Nanobody design against the DUF6916 family protein of Paenibacillus barengoltzii

The starting design is a nanobody modelled on the DUF6916 family protein from Paenibacillus barengoltzii. All structures and outcomes on this page are computed, and no binding has been measured. Residues are numbered sequentially along each chain as shown.

Target sequence: MSKQWGYTTAREWIGDSVLVHPEGEEALSLRLVKVIDKGAAGPYEQFSLLFSGAVDRFLRQGLYRVEHPSVGSALWMLVPVGQDEDGYVYEAAFSISKTAESSKREEKRV

Starting nanobody: QVQLQESGGGLVQPGGSLRLSCAASGLIFSINVMGWFRQAPGKEREFVAMITSGGDITDYADSVKGRFTISRDNGKNTVYLQMDSLKPEDTAVYYCAASTQLNGFYGSEGFYSSWGQGTQVTVSS

Computed backbone of the complex, before any changes:
């Protein structure tokens, strides 16, 4: 089943925690604190997710397996971009096809 | 842009092994993730395994963990699925998939932009 997601869906996740699985290391929890609209680029919508947490652990820039408790597992490139009172802040940037975000179900006949 | 061709399917007894191959051609340098999906008769296509182009990240569906291993061969543009301890419930058409996206929910079909035609795996006594 194709999962419909994008900027609007991601905003519903603000406040949720995700579990990041660095290879060979303990998992750590980060919290989605902000979703930044970057606008549209042709058939793609662009946005960023900002995550915060883990005051005592730093994740270097890299691709990580990330688990959202209600949505599932994903690959997200996390880039450290700052700090706040809860720890380091990371950005995950996305460019998602609007066709993949709309509904795959109306394409049954084609 | 990217063409994928699976091979290695067949008939095998329970407890047996098969190795599937997926050869990629075309704009292969744009591929960031390769995956395997399967579809049993009357069921939706489901995620089996994924591997990043660097080979450093893999994941598996719970139903195949410990029995299946995804790998890639540097320089051959080929991804493999080693399937051990096969069970009748593994019977399905297995599809290779490729994504040019770095980020996304890799268990979702929509993450992948290119698909092979599939190879049948039948596990029967």
């Amino acid at each position: 089943m194709s999962k419909q997601w994008g900027y609007t869906t991601a905003r519903e996740w603000i406040g949720d925690s995700v579990l990041v699985h660095p290879e060979g290391e303990e998992a750590l929890s980060l919290r989605l604190v902000k979703v930044i609209d970057k606008g549209a680029a042709g058939p793609y919508e662009q946005f960023s997710l900002l995550f915060s947490g883990a005051v005592d652990r730093f994740l270097r820039q890299g691709l990580y397996r990330v688990e959202h408790p209600s949505v599932g597992s994903a690959l997200w490139m996390l880039v450290p971009v700052g700090q706040d009172e809860d720890g380091y802040v990371y950005e995950a940037a996305f460019s998602i096809s609007k066709t993949a975000e709309s509904s795959k179900r109306e394409e049954k006949r084609v | 842009q990217v063409q994928l061709q699976e091979s290695g399917g067949g008939l095998v007894q329970p407890g047996g092994s098969l190795r599937l191959s997926c050869a990629a051609s075309g704009l292969i340098f744009s591929i960031n993730v390769m995956g395997w999906f399967r579809q049993a008769p009357g069921k939706e296509r489901e995620f089996v395994a994924m591997i990043t182009s660097g080979g450093d990240i893999t994941d598996y569906a719970d139903s195949v963990k410990g029995r299946f291993t995804i790998s890639r061969d540097n320089g051959k543009n080929t991804v493999y699925l080693q399937m051990d301890s096969l069970k009748p419930e593994d019977t399905a058409v297995y599809y290779c998939a490729a994504s040019t996206q770095l980020n996304g929910f890799y268990g979702s079909e929509g993450f992948y932009s290119s698909w092979g035609q599939g190879t049948q795996v039948t596990v029967s006594s």

The nanobody sits on a largely greasy patch of target strands, using its second and third CDR loops. From CDR2, Met50, Thr52 and Ile57 rest against target Leu75, and Ile57 also reaches target Leu63. Asp59 forms a salt bridge with target Arg65. From CDR3, Leu102 covers target Leu63 and Met77. Asn103 lies against target Trp76 and Phe94, and its side chain hydrogen-bonds to the backbone of target Met77 and Ala93. Gly104 pairs backbone to backbone with target Leu75. Phe105 is surrounded by target Trp5, Trp13, Val71, Gly72, Ala74 and Trp76, while Tyr106 lies over target Arg65, Ser73, Ala74 and Leu75. Each design below mutates the reference, meaning the best design so far, which at first is this starting nanobody.

Design 1. The mutation is D59E, in CDR2. In the reference, Asp59 lies against target Arg65 and forms a salt bridge with it. Scored D59E. Predicted verdict: a large loss. The model no longer finds a trustworthy placement for the nanobody, so there are no new contacts to read. Glutamate keeps the negative charge but has a longer side chain, so the likely problem is fit rather than charge. The reference stays as it is.

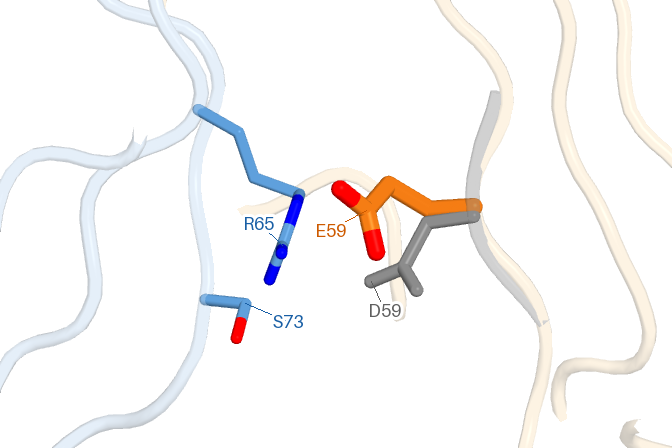
Close-up of D59E laid onto the earlier design's pose, near target Arg65 and Ser73, with the old side chain in gray, the new one in orange and target residues in blue. Throughout, dashed lines are the polar contacts of just the one model drawn; the description keeps to bonds found in a majority of the models.

Design 2. The mutation is G55Y, also in CDR2. Gly55 has no side chain and makes no steady contact with the target. G55Y, within the binding region of the binder, is predicted to favor binding to the target, a plain gain. Tyr55 now lies against target Leu63. A large aromatic ring probably adds greasy contact where glycine offers none. G55Y is carried forward, and the nanobody with Tyr55 becomes the reference.

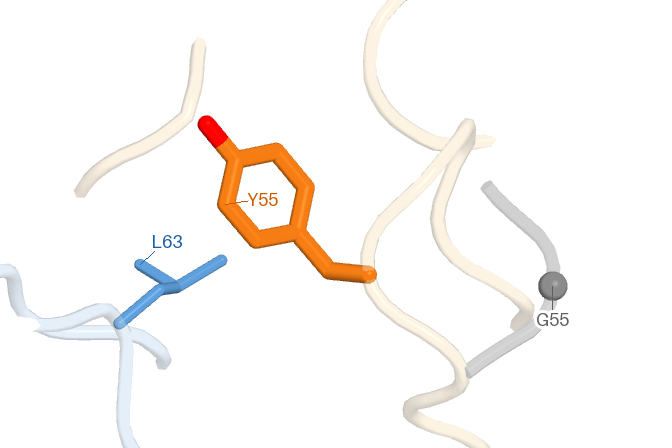
Close-up of G55Y, with the old binder laid onto the new pose, near target Leu63.

Design 3. The mutation is N103R, in CDR3. In the reference, Asn103 touches target Trp76 and Phe94, and its side chain hydrogen-bonds to the backbone of target Met77. Should N103R be adopted, the target is expected to be held far more weakly. No dependable docked arrangement comes out of the model. Arginine is bulkier than asparagine and brings a positive charge, which probably suits these aromatic neighbors poorly. The reference is unchanged.

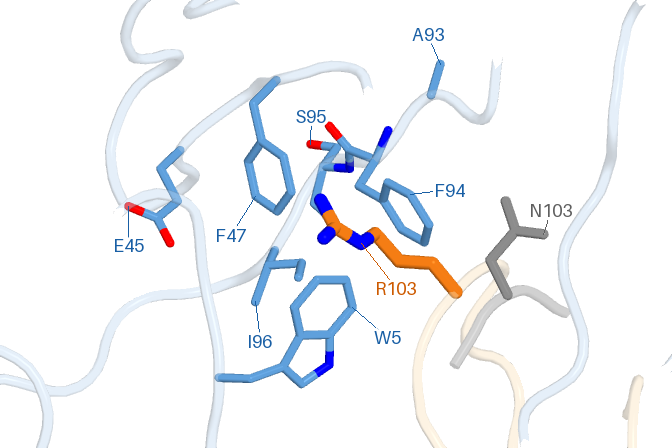
Close-up of N103R laid onto the earlier design's pose, with target Trp5, Glu45, Phe47, Ala93, Phe94, Ser95 and Ile96.

Design 4. The mutation is N103I, at the same CDR3 position. Asn103 still has its contacts with target Trp76 and Phe94 and its hydrogen bond to the backbone of target Met77. QC pass | mut N103I | predicted affinity flag: DOWN, by a wide margin. Again the modelled complex has no reliable geometry. Isoleucine is greasy enough for the aromatic neighbors, but its side chain cannot hydrogen-bond, and that is the likely cost. The reference keeps Asn103.

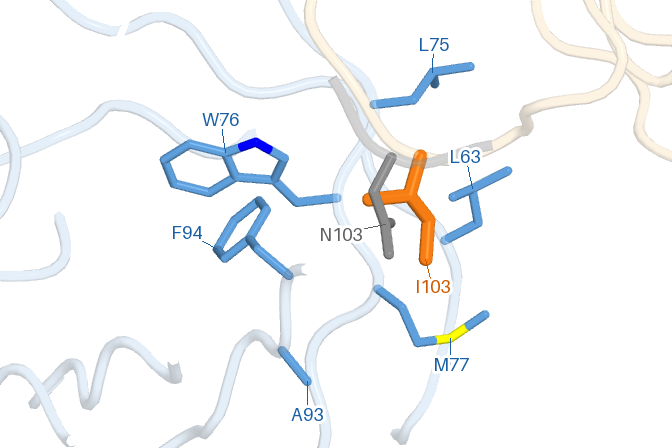
Close-up of N103I, with target Leu63, Leu75, Trp76, Met77, Ala93 and Phe94.

Design 5. Two mutations come together, T58Q in CDR2 and Y106F in CDR3. Thr58 only grazes target Arg65, whereas Tyr106 lies over target Arg65, Ser73, Ala74 and Leu75. Our model estimates that T58Q with Y106F strongly diminishes binding. The pose becomes too uncertain to show what either new residue does. Y106F removes a polar hydroxyl and T58Q lengthens a side chain, but this pair cannot say which matters. Neither is kept.

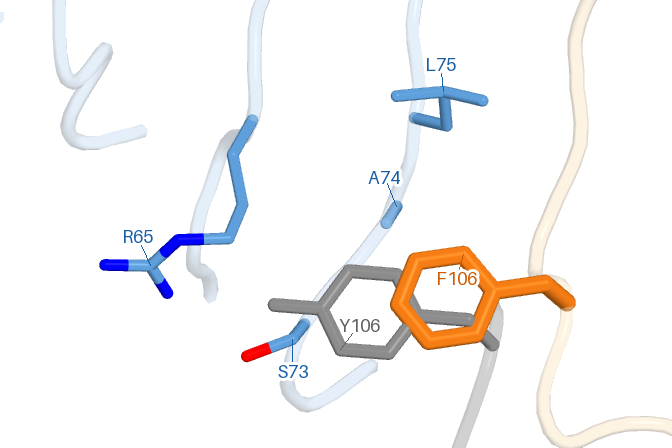
Close-up of Y106F, with target Arg65, Ser73, Ala74 and Leu75.

Design 6. The mutation is G107H, late in CDR3. Gly107 makes only a slight contact with target Ser73. Binding is evaluated by computation for G107H, which is predicted to neither help nor hurt it. His107 does little more than glycine did, brushing the same Ser73. The added ring apparently finds no useful partner here. With no predicted advantage, the mutation is not carried forward.

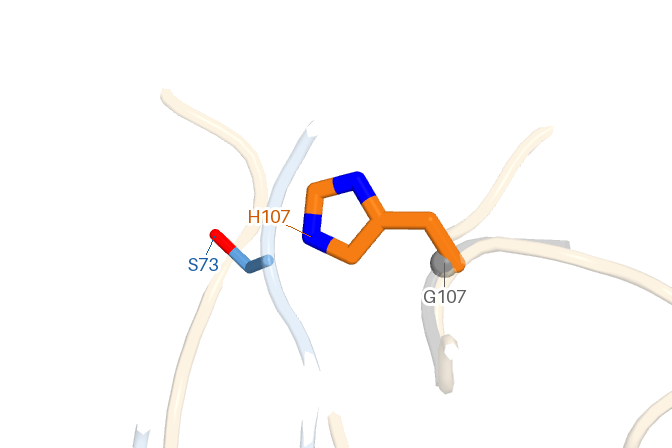
Close-up of G107H beside target Ser73.

Design 7. The mutations are Y55V in CDR2 and Y106R in CDR3. Tyr55 covers target Leu63, and Tyr106 spans target Arg65, Ser73, Ala74 and Leu75. Scored Y55V with Y106R. Predicted verdict: a large loss. The model cannot place this nanobody with any confidence. Arg106 would bring a positive charge close to target Arg65, and Val55 is smaller than the tyrosine it replaces. Either could contribute, and the pair does not separate them. Both tyrosines stay in the reference.

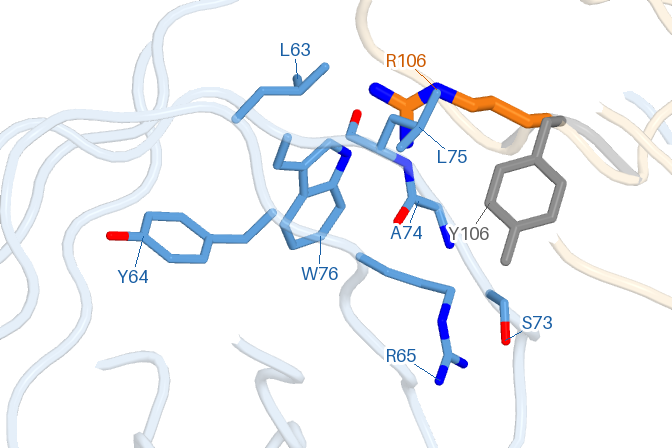
Close-up of Y106R laid onto the earlier design's pose, with target Leu63, Tyr64, Arg65, Ser73, Ala74, Leu75 and Trp76.

Design 8. The mutation is Y106H, this time alone. Tyr106 has the same four target neighbors, Arg65, Ser73, Ala74 and Leu75. Y106H, within the binding region of the binder, is predicted to strongly disfavor binding to the target. Once more, no settled pose emerges. Histidine is aromatic too, but smaller and more polar, so it probably covers this mixed surface less well. Because nothing else changes, the predicted loss belongs to this position. Tyr106 remains.

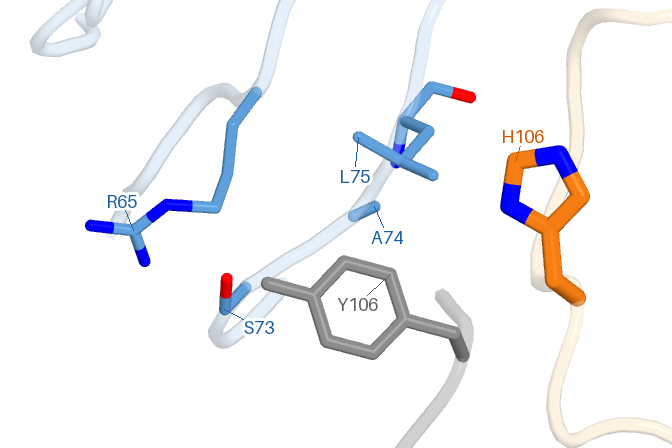
Close-up of Y106H, with target Arg65, Ser73, Ala74 and Leu75.

Design 9. The mutation is F105Y, in CDR3. Phe105 has the most neighbors of any binder residue here, touching target Trp5, Trp13, Val71, Gly72, Ala74 and Trp76. Should F105Y be adopted, the target is expected to be held much more weakly. The model loses its grip on how the two proteins meet. Tyrosine differs from phenylalanine by a single hydroxyl, so a polar group probably fits badly among these mostly greasy residues. The reference is kept.

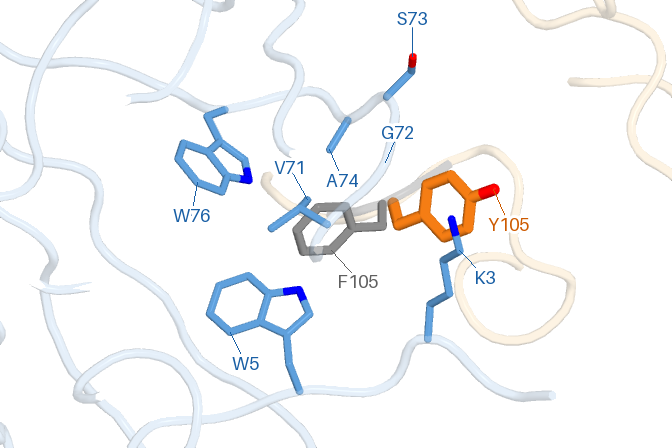
Close-up of F105Y, with target Lys3, Trp5, Val71, Gly72, Ser73, Ala74 and Trp76.

Design 10. The mutations are G104F and F105N, side by side in CDR3. Gly104 makes a backbone-to-backbone hydrogen bond with target Leu75, and Phe105 sits among target Trp5, Trp13, Val71, Gly72, Ala74 and Trp76. QC pass | mut G104F, F105N | predicted affinity flag: DOWN, and steeply. No believable interface is left to inspect. The pair puts bulk where there was none and a small polar group where there was a greasy ring. Their separate shares remain unknown, and neither is adopted.

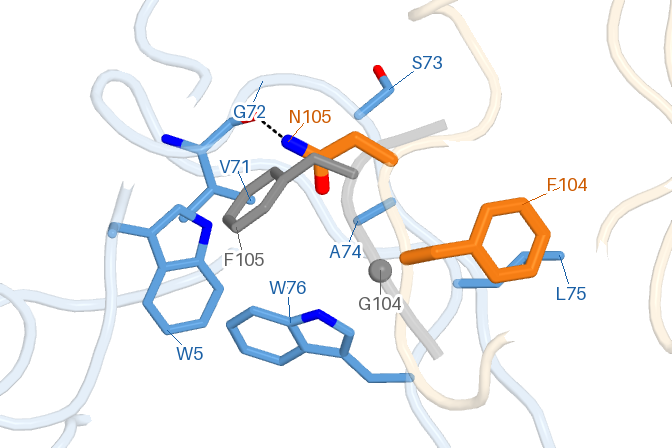
Close-up of F105N and G104F, with target Trp5, Val71, Gly72, Ser73, Ala74, Leu75 and Trp76.

Design 11. The mutation is G104R. Gly104 contributes its backbone hydrogen bond with the backbone of target Leu75. Our model estimates that G104R greatly diminishes binding. The predicted position of the nanobody is no longer credible. A long, charged side chain probably cannot be accommodated where the backbone runs this close to the target. Gly104 stays.

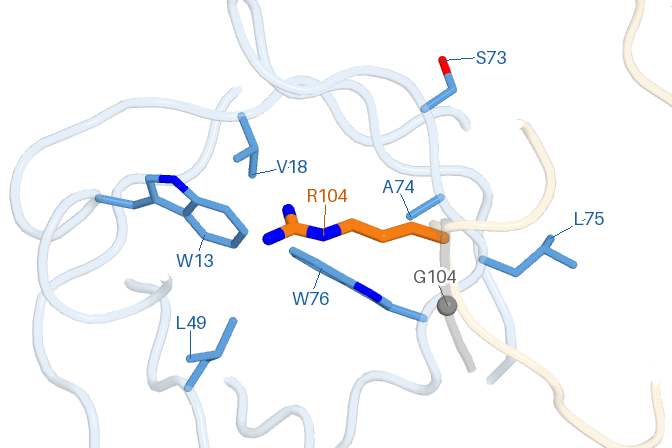
Close-up of G104R laid onto the earlier design's pose, with target Trp13, Val18, Leu49, Ser73, Ala74, Leu75 and Trp76.

Design 12. The mutation is G104V, a smaller and uncharged replacement for the same glycine, which pairs with the backbone of target Leu75. Binding is evaluated by computation for G104V, which is predicted to hurt it badly. Here too the model offers no firm pose. Valine carries no charge, so charge alone cannot explain the losses at this position. Side-chain bulk is the likelier common cause. The reference does not change.

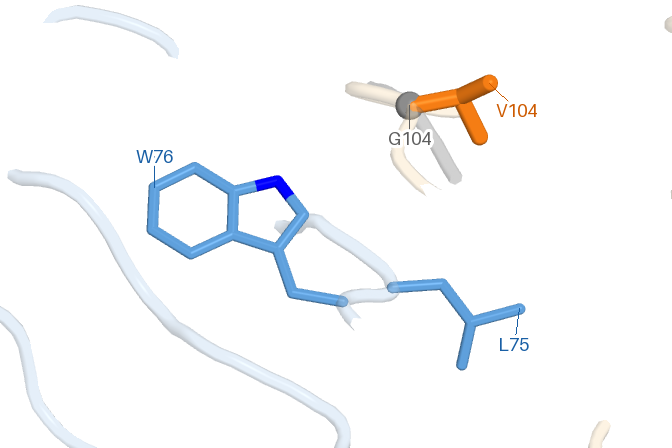
Close-up of G104V, with target Leu75 and Trp76.

Design 13. The mutation is F105V. Phe105 still lies among target Trp5, Trp13, Val71, Gly72, Ala74 and Trp76. Scored F105V. Predicted verdict: a large loss. The complex cannot be modelled with confidence. Valine is greasy but smaller than phenylalanine and has no ring, so it probably fills the space between these residues poorly. Phe105 is retained.

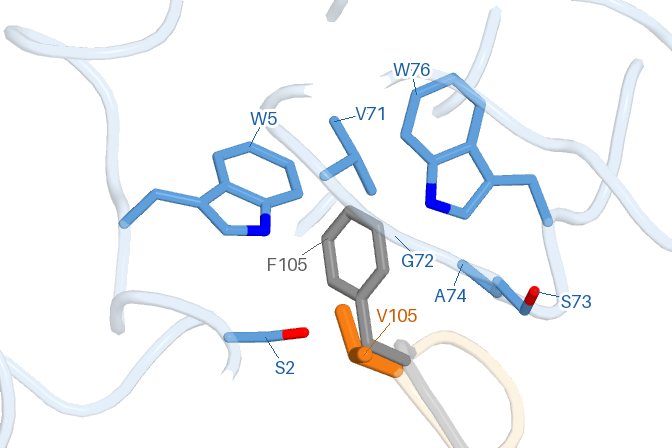
Close-up of F105V, with target Ser2, Trp5, Val71, Gly72, Ser73, Ala74 and Trp76.

Design 14. The mutation is N103Q. Asn103 touches target Trp76 and Phe94, with a side-chain hydrogen bond to the backbone of target Met77. N103Q, within the binding region of the binder, is predicted to favor binding to the target, a plain gain. Gln103 keeps those contacts, adds one with the Met77 side of the patch, and hydrogen-bonds to the backbone of both Met77 and Ala93. The same amide group on a longer side chain probably reaches both more readily. N103Q is carried forward, so the reference now has Tyr55 and Gln103.

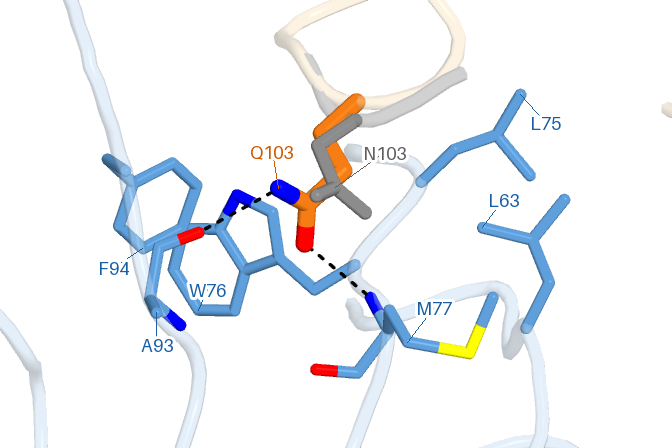
Close-up of N103Q, with target Leu63, Leu75, Trp76, Met77, Ala93 and Phe94.

Design 15. The mutations are D56N in CDR2 and S108D in CDR3. Asp56 makes slight contact with target Glu23, and Ser108 grazes target Ser2 and Lys3. Should D56N and S108D be adopted together, the target is expected to be held more tightly, by a plain margin. The contacts hardly change: Asn56 still brushes Glu23, and Asp108 touches only Lys3. Charge offers a plausible reason, since one mutation removes a negative charge near a glutamate and the other adds one near a lysine. Their shares are not separated. Both join the reference.

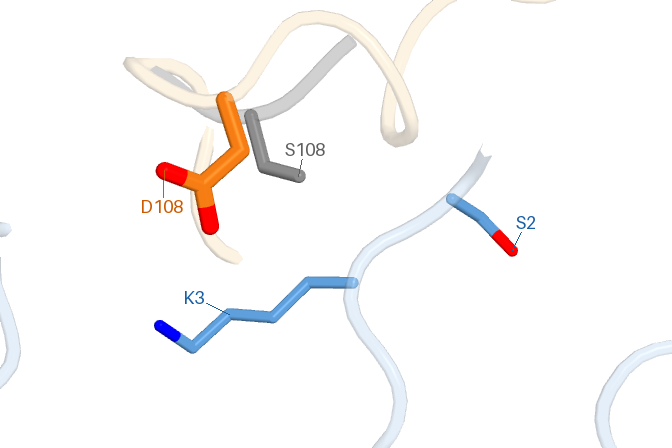
Close-up of S108D, with target Ser2 and Lys3.

Design 16. The mutations are D59E and F105Y, now combined on the newer reference. Asp59 holds its salt bridge with target Arg65, and Phe105 keeps its neighbors Trp5, Trp13, Val71, Gly72, Ala74 and Trp76 on the target. QC pass | mut D59E, F105Y | predicted affinity flag: DOWN, by a large step. The model again fails to settle on an interface. Each mutation alone is also predicted to cost a lot in an earlier reference, so the longer acid and the added hydroxyl may both contribute. Neither is kept.

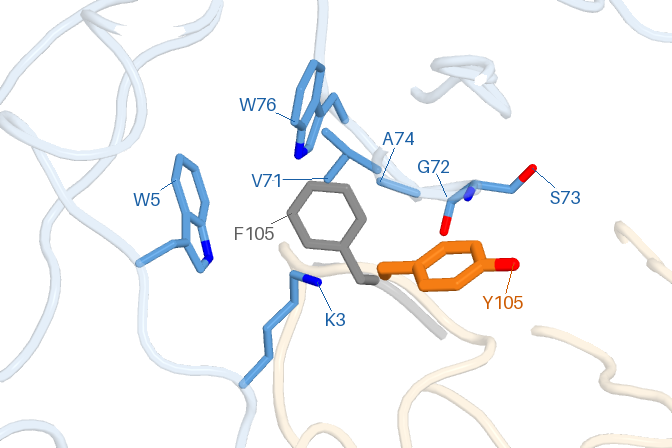
Close-up of F105Y laid onto the earlier design's pose, with target Lys3, Trp5, Val71, Gly72, Ser73, Ala74 and Trp76.

Design 17. The mutations are Y55W and Q103L. Tyr55 covers target Leu63 and Met77. Gln103 touches target Trp76 and Phe94 and hydrogen-bonds to the backbone of Met77 and Ala93. Our model estimates that Y55W with Q103L strongly diminishes binding. Trp55 keeps only Leu63, Leu103 keeps only Trp76, and the unchanged Thr52 loses its contact with target Leu75. Leucine's side chain cannot hydrogen-bond, which probably contributes, though the effect of Y55W is not isolated. The reference stands.

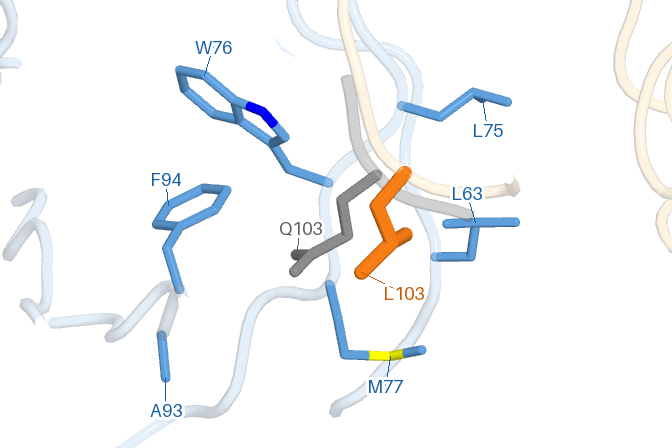
Close-up of Q103L, with target Leu63, Leu75, Trp76, Met77, Ala93 and Phe94.

Design 18. The mutation is G107R. Gly107 has only a slight contact with target Ser73. Binding is evaluated by computation for G107R, which is predicted to leave it about the same. Arg107 does lie more fully against Ser73, yet this brings no predicted benefit. The contacts do not explain why. Gly107 is kept.

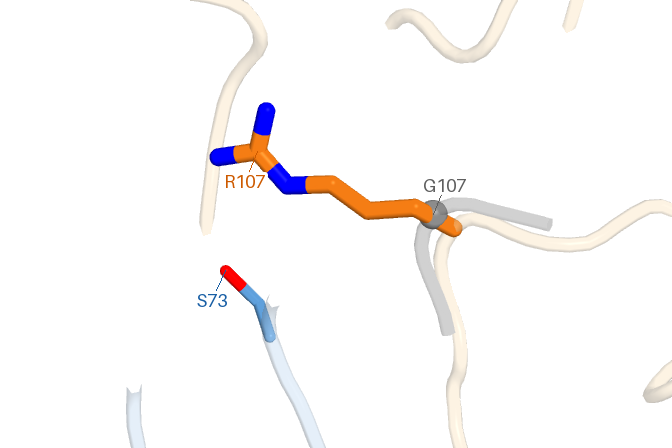
Close-up of G107R beside target Ser73.

The best design overall is therefore the reference from design 15, which carries G55Y, D56N, N103Q and S108D. It is predicted to bind far better than the starting nanobody, and its modelled interface is confident.

Final nanobody: QVQLQESGGGLVQPGGSLRLSCAASGLIFSINVMGWFRQAPGKEREFVAMITSGYNITDYADSVKGRFTISRDNGKNTVYLQMDSLKPEDTAVYYCAASTQLQGFYGDEGFYSSWGQGTQVTVSS

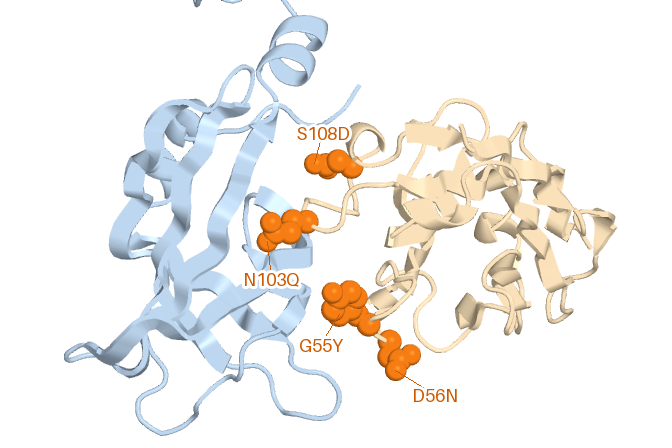
The whole final complex, with the target in pale blue, the binder in pale orange and the side chains that differ from the start as orange spheres.

What this target wants from a binder, as far as the predictions go, is a snug CDR3 supported by greasy contacts from CDR2. The most demanding positions are 104, 105 and 106. The predictions favor glycine at 104, beside target Leu75, since both arginine and valine there are costly on their own. They favor phenylalanine at 105, among the target's tryptophans: a hydroxyl on the ring or a smaller greasy side chain each brings a large predicted loss. Tyrosine is the best choice seen at 106. Histidine fails there alone, while phenylalanine and arginine fail only in pairs, so their own effects are less certain.

Position 103 wants a side chain that can both lie against target Trp76 and Phe94 and hydrogen-bond to the backbone of Met77 and Ala93. Glutamine is predicted to do this better than asparagine. Arginine and isoleucine are best avoided, and leucine looks doubtful, though it was tried only alongside Y55W. At 59, aspartate suits target Arg65, and the longer glutamate does not replace it.

At 55, a tyrosine over target Leu63 is favored over bare glycine, while valine and tryptophan remain unresolved because each came with a second mutation. Near the edge, matching charge to target Glu23 and Lys3 looks worthwhile, but D56N and S108D are supported only as a pair. Position 107 tolerates histidine or arginine without predicted gain, so it offers freedom more than affinity. Met50, Thr52, Ile57 and Leu102 also contact the greasy patch, but they were never mutated, so how much each matters is still open.